Side-chain choices in a minibinder for an archaeal Roadblock/LAMTOR2 protein

A tryptophan sits on an exposed β-strand of the target, an archaeal Roadblock/LAMTOR2 domain-containing protein. That strand and a neighboring helix form the site for a 91-residue minibinder. All structures and changes in binding described here come from computation, not experiment.

Target sequence: MLQRLLSEFLNQAGIEQAMMFDDRGRLLSAVAPKGQLPATDRAVSLTSAALDSSQQLGLGDLHEVWIEGDETVMIDIITPYRILMLNGTNGNIARWRHTTDHLRRQLATTPEI

Starting binder sequence: MKLKLSKEELKKIKEKAEKLLKENEKELEELAKHLKGKNVTIKFTVEPNEEKIYKILFIFEKFLEKFFGGNYKLSARYYKDGKLVIHIELL

Modelled complex:
């Protein structure tokens, strides 16, 4: 139950949204505050552009993209086919990374359904 | 495999990077709009190959020049464990 696993991010460390995509940009699961889904088209576009650019330009194996501004975004490549995206206003990357590392095996293997 | 980059090798890297940037211009332009005014940290695993690391940094520099002009700061560090960490301030 990938959605239940992603919900654990919302209970920790000031993370407000969590999403999982595949390598083609297909949304596998997403969680957000009650009654509101994340703006998936922007997240998909950003993730797809980063992955396509990395692959086409031969940049090696991408692991993490951290984007900080008015909103903080962390993108973590869990497996080649599972890309995690976390959004929030708390810019504490160490806590977000620690939570992700704690859940990493489950994020890699938990069924979508 | 190369011990240093010749003038011809640098020219080929430039041409390849410019072609890829042009072929993906719409997607990269949309990415640039989302990144304006932000700080970006990116991590890769890269084999310890001077030519490949230089190519990566050259491509990032060309992307930033194309879409942000002189309004950026770029730094990078390569670690012994094979991690290349790139930090970008988009002013």
């Amino acid at each position: 139950m990938l959605q239940r696993l992603l919900s654990e991010f919302l209970n920790q460390a000031g993370i407000e949204q969590a999403m999982m995509f595949d390598d083609r940009g297909r949304l596998l699961s997403a969680v957000a505050p009650k009654g509101q889904l994340p703006a998936t088209d922007r997240a998909v576009s950003l993730t797809s552009a980063a992955l396509d650019s990395s692959q086409q330009l031969g940049l090696g194996d991408l692991h993490e993209v951290w984007i900080e501004g008015d909103e903080t975004v962390m993108i973590d490549i869990i497996t080649p086919y599972r890309i995690l995206m976390l959004n929030g206003t708390n810019g504490n990357i160490a806590r977000w990374r620690h939570t992700t590392d704690h859940l990493r095996r489950q994020l890699a293997t938990t069924p979508e359904i | 495999m190369k011990l240093k980059l010749s003038k011809e090798e640098l020219k080929k890297i430039k041409e390849k990077a410019e072609k890829l940037l042009k072929e993906n211009e719409k997607e990269l332009e949309e990415l640039a709009k989302h990144l304006k005014g932000k700080n970006v940290t990116i991590k890769f695993t890269v084999e310890p190959n001077e030519e490949k690391i230089y190519k990566i940094l050259f491509i990032f520099e060309k992307f930033l020049e194309k879409f942000f002009g002189g309004n950026y700061k770029l730094s990078a560090r390569y670690y012994k464990d094979g991690k290349l960490v790139i930090h970008i301030e988009l002013l």

The binder's first strand pairs with target residues Asp61 to Glu68, including the tryptophan, Trp66. Its first helix lies along the target helix, and its second covers target Leu59. Each mutant is made from and compared with the best design so far, called the incumbent.

The first mutation is Ile42 to Lys, in the binder's pairing strand, where isoleucine rests against target Val65. Predicted affinity falls sharply. The mutant cannot be placed reliably on the target, so its contacts are unknown, but burying a charge among nonpolar groups is the likely cost.

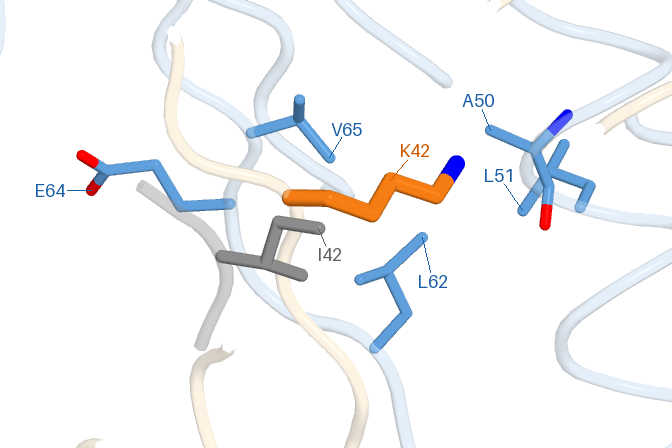
Ile42 to Lys, overlaid on the incumbent's pose, with the old side chain gray, the new one orange, and target Ala50, Leu51, Leu62, Glu64 and Val65 blue. Only one of the repeated predictions is pictured each time, with dashes for its possible hydrogen bonds; the text counts only contacts that most of the models share.

Asn39 to Asp alters a residue of the same strand that makes a backbone hydrogen bond with target Glu68. Predicted affinity is essentially unchanged, and the incumbent stays. The bond survives, as it needs no particular side chain, and the new negative charge near Glu68 seems to be tolerated.

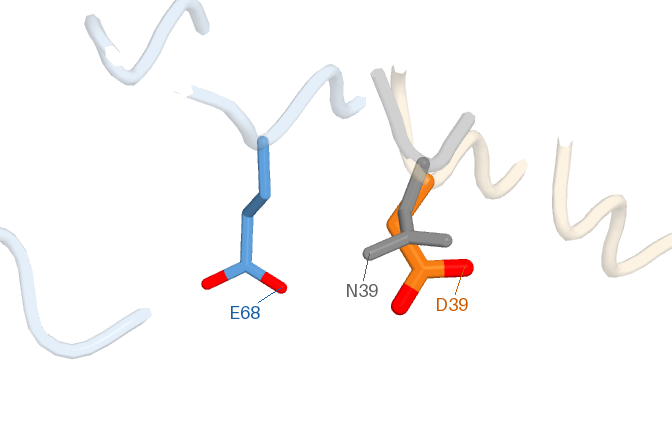
Asn39 to Asp beside target Glu68.

In the binder's first helix, Glu27 to Leu replaces an acid lying close to another, target Asp52. This mutant is predicted to bind far better and becomes the incumbent. Leucine settles against target Ala49, Asp52, Ser53 and Gln56, and binder His34 gains contact with target Ser45. The mutation probably both relieves repulsion and covers the target helix with a well-fitting nonpolar surface.

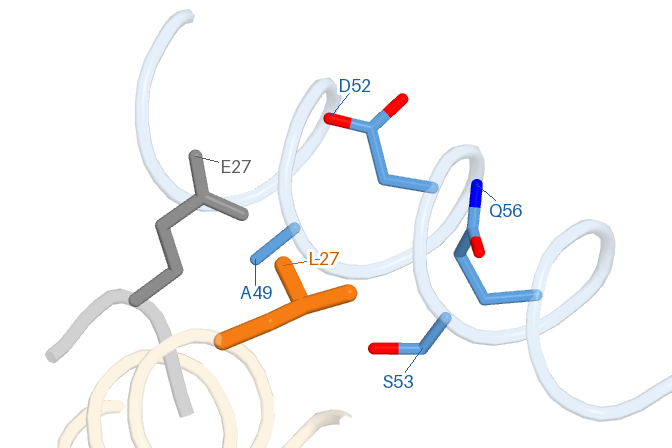
Glu27 to Leu with target Ala49, Asp52, Ser53 and Gln56.

One turn earlier, Asn24 to Leu changes a binder residue that leans on target Gln56. Predicted affinity falls. Leucine reaches both Gln56 and Leu57 of the target, but binder Leu27 loses target Ala49 and binder Leu28 loses target Leu57. The added contact may come at the expense of its neighbors' fit.

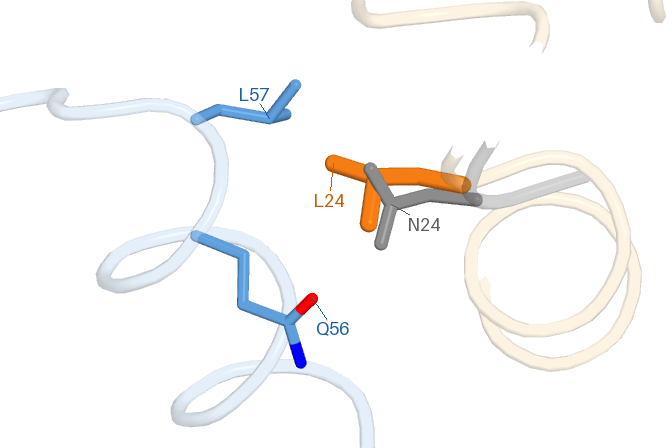
Asn24 to Leu near target Gln56 and Leu57.

Leu31 to Ile reshapes a first-helix side chain that meets target Ala49. The mutant is predicted to bind worse. Isoleucine only grazes target Ala49 and Ser53, and the binder shifts, gaining some strand contacts while its Glu30 loses a hydrogen bond to target Ser45 and its Lys38 leaves target Ile67 and Glu68. Branching next to the backbone probably fits this helical position poorly.

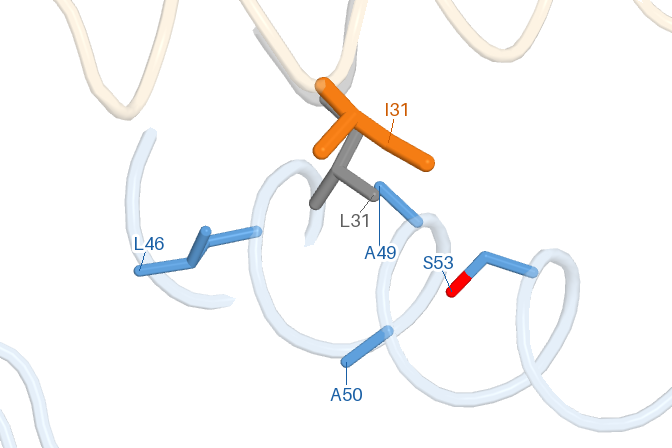
Leu31 to Ile among target Leu46, Ala49, Ala50 and Ser53.

Leu27 to Gln puts a neutral amide where the binder's leucine covers target Ala49, Asp52, Ser53 and Gln56. Predicted affinity drops. Glutamine keeps only the Asp52 contact, and binder Leu28 parts from target Leu57. Since glutamine also lacks a charge, leucine's advantage appears to involve packing as well as freedom from repulsion.

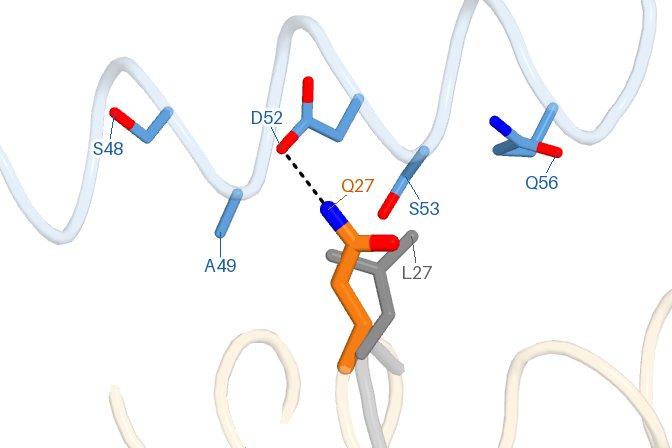
Leu27 to Gln with target Ser48, Ala49, Asp52, Ser53 and Gln56.

Leu31 to Trp greatly enlarges the binder side chain facing target Ala49. The mutant is predicted to bind about as well as the incumbent, so leucine stays. Tryptophan spreads over target Leu46, Ala49, Ala50 and Ser53 and hydrogen bonds to the serine, but binder Leu27 loses target Ala49 and Asp52. Gains and losses may cancel.

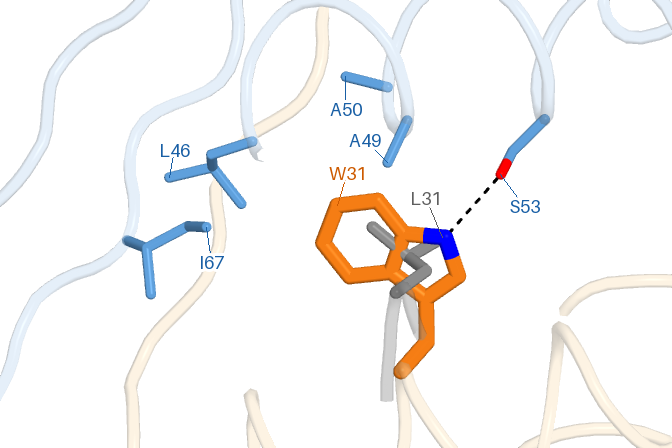
Leu31 to Trp among target Leu46, Ala49, Ala50, Ser53 and Ile67.

Leu21 to Val shortens a first-helix residue that has no persistent contact with the target. Predicted affinity rises, and this mutant, which also carries Leu27, becomes the incumbent. Valine merely brushes target Leu57, while binder Asn24 moves from target Gln56 to Leu57 and binder Leu27 loses target Ala49. The helix may sit more comfortably, though the contacts do not clearly explain the gain.

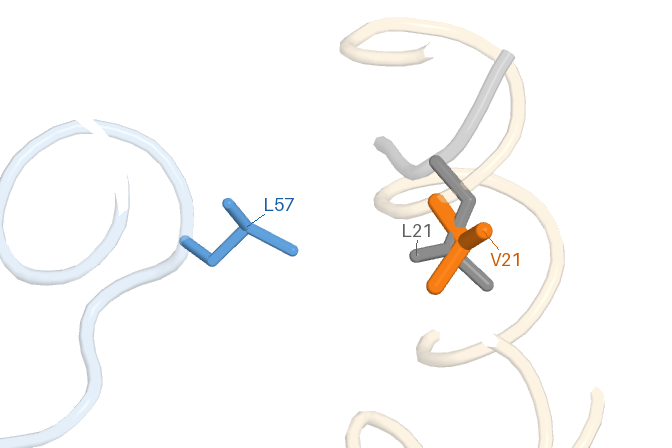
Leu21 to Val near target Leu57.

Next door, Leu20 to Phe puts a ring where the binder lightly touches target Gln56 and Leu57. The mutant is predicted to bind far worse. Phenylalanine presses on both, but binder Asn24 and Leu28 lose target Leu57, and binder His34 loses its hydrogen bond to the backbone of target Leu46. The ring plausibly acts as a wedge between the helices.

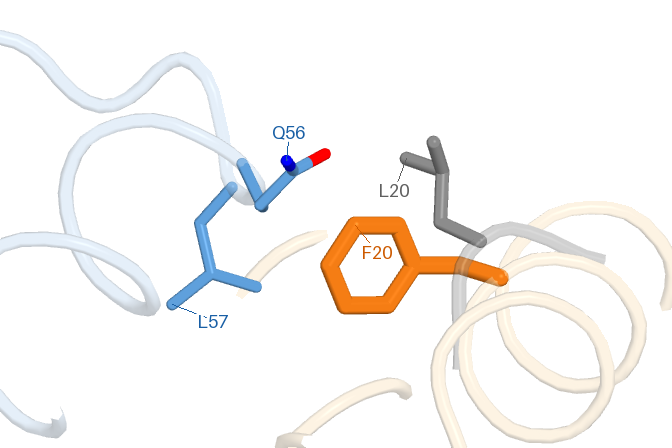
Leu20 to Phe beside target Gln56 and Leu57.

Lys43 to Val alters the binder's pairing strand. Lysine makes backbone hydrogen bonds with target His63 and Glu64 and a salt bridge with Glu64, but lies near the target's positively charged Arg97. Predicted affinity holds level, and lysine stays. Valine keeps the backbone bonds and touches His63 and Glu64, so losing the salt bridge may offset relief from repulsion.

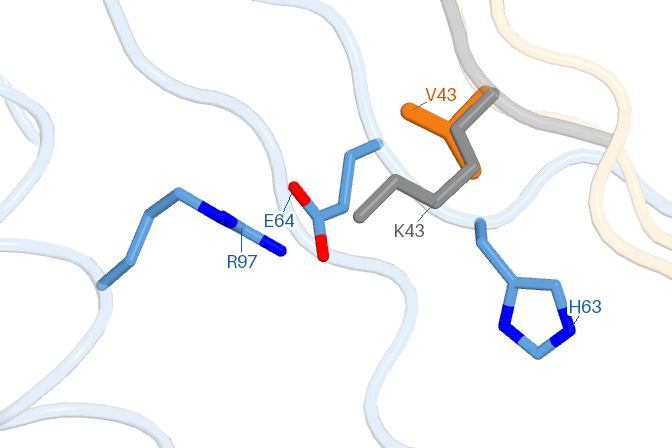
Lys43 to Val with target His63, Glu64 and Arg97.

Lys43 to Ile removes the same binder charge from beside target Glu64 and Arg97. This mutant is predicted to bind better, and Ile43 joins Val21 and Leu27 in the incumbent. Isoleucine preserves the backbone bonds and lies against target Glu64 and Trp66, while binder Lys38 gains a salt bridge with target Asp70. Valine and isoleucine both suit strands, so the difference probably lies in the extra carbon's reach toward the tryptophan.

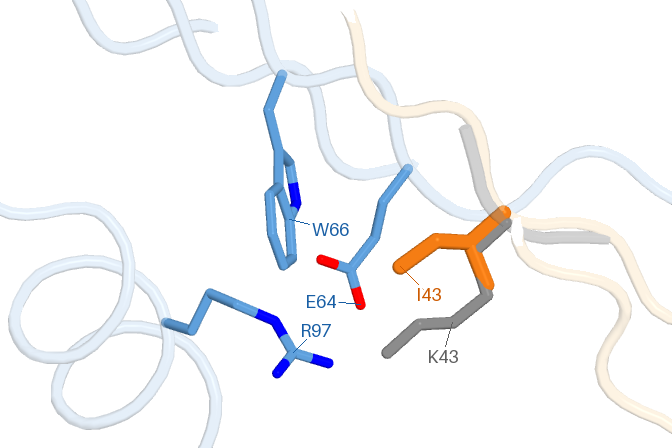
Lys43 to Ile with target Glu64, Trp66 and Arg97.

In the binder's second helix, Ile56 to Val trims a side chain resting on target Leu59. Predicted affinity hardly moves, and the incumbent is kept. Valine still reaches Leu59, which suggests that the missing carbon contributes little.

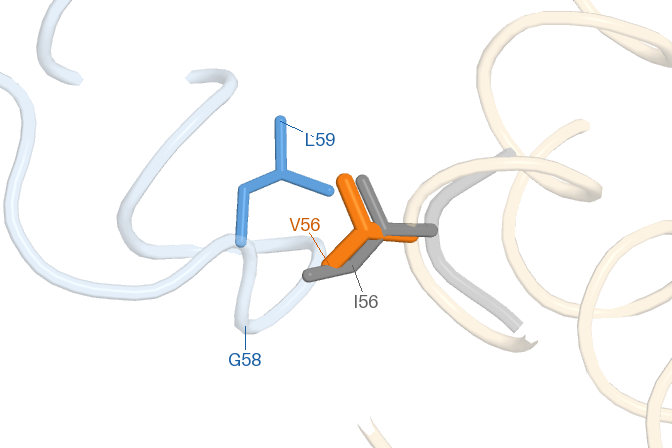
Ile56 to Val beside target Gly58 and Leu59.

Leu28 to Tyr places an aromatic side chain where the binder's first helix contacts target Leu57. A large fall in predicted affinity follows. Tyrosine lies against target Ser53 instead. Binder Asn24 also loses target Leu57, His34 its bond to target Leu46, and Lys38 its salt bridge to target Asp70. The ring seems too bulky to fit without disturbing the wider interface.

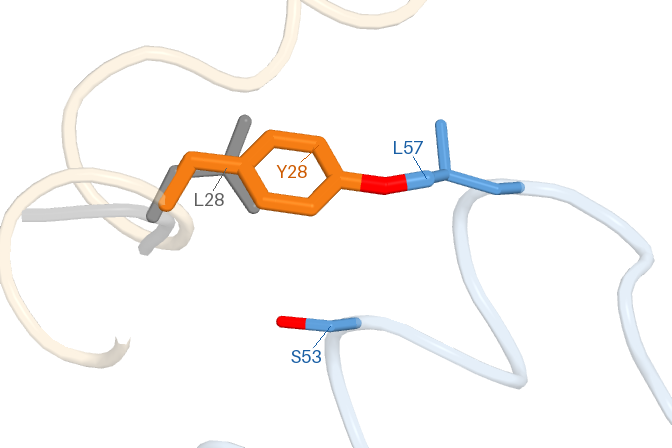
Leu28 to Tyr with target Ser53 and Leu57.

Leu57 to Tyr concerns the binder's own Leu57, a second-helix residue with no lasting target contact. The mutant is predicted to bind much as before and is not carried forward. Tyrosine does not engage the target either, which likely accounts for the indifference.

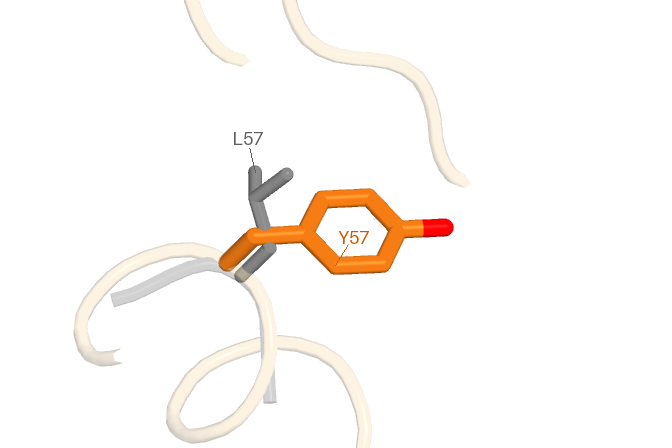
Binder Leu57 to Tyr, with no target residue near enough to draw.

Leu27 to His introduces a polar ring where the binder now contacts target Asp52, Ser53 and Gln56. Predicted affinity falls. Histidine only skims target Ala49, Asp52 and Ser53, although binder Thr45 gains contact with target His63. Like glutamine, it apparently cannot match leucine's nonpolar fit.

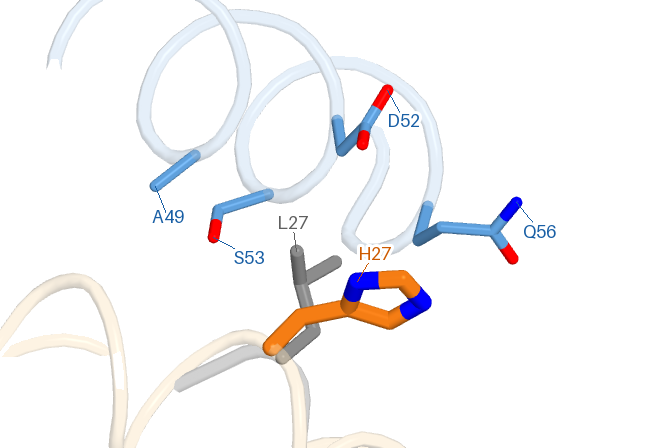
Leu27 to His with target Ala49, Asp52, Ser53 and Gln56.

Leu28 to Gly removes a binder side chain that rests on target Leu57. The mutant is predicted to bind worse. Glycine makes no consistent target contact, and its flexibility may also weaken the helix. Both glycine and tyrosine give up the contact with target Leu57, suggesting that leucine's size suits this space.

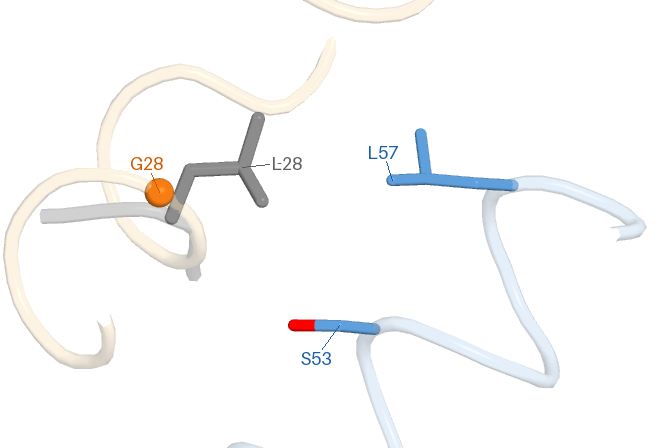
Leu28 to Gly with target Ser53 and Leu57.

The best design overall combines Leu21 to Val, Glu27 to Leu and Lys43 to Ile. It is predicted to bind far better than the start, and its interface is modelled with confidence.

Final binder sequence: MKLKLSKEELKKIKEKAEKLVKENEKLLEELAKHLKGKNVTIIFTVEPNEEKIYKILFIFEKFLEKFFGGNYKLSARYYKDGKLVIHIELL

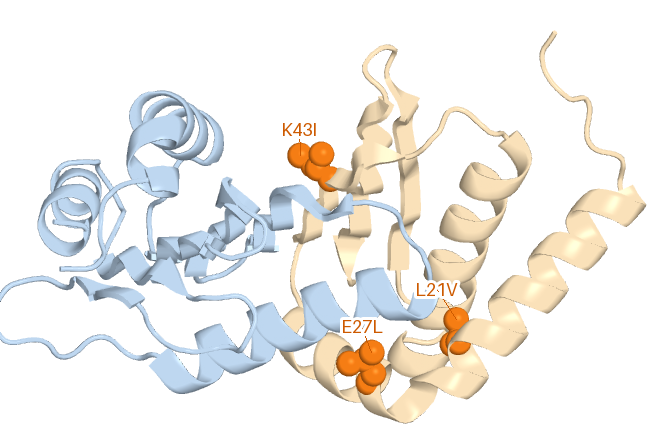
The final complex, with the target pale blue, the binder pale orange, and the side chains that differ from the start as orange spheres.

Along the target helix, the predictions favor medium-sized nonpolar binder residues: Leu27 over target Asp52, Ser53 and Gln56, Leu28 against target Leu57, and Leu31 against target Ala49, where tryptophan is also tolerated. Nearby, they prefer valine at binder position 21 and asparagine at 24 to leucine at either.

Along the target strand, they favor backbone pairing through binder residues 39 to 45, with nonpolar Ile42 on target Val65 and Ile43 reaching target Trp66. Binder Phe44, Ile56, Ile59 and Phe60 surround target Leu59, while binder Glu30, His34 and Lys38 add polar contacts, though of these only position 56 is varied here.

The predictions disfavor lysine at binder position 42, acidic or polar residues at 27, isoleucine at 31, glycine at 28, and aromatic rings at 20 or 28. An added contact appears to help mainly when the neighboring residues can stay seated on the target.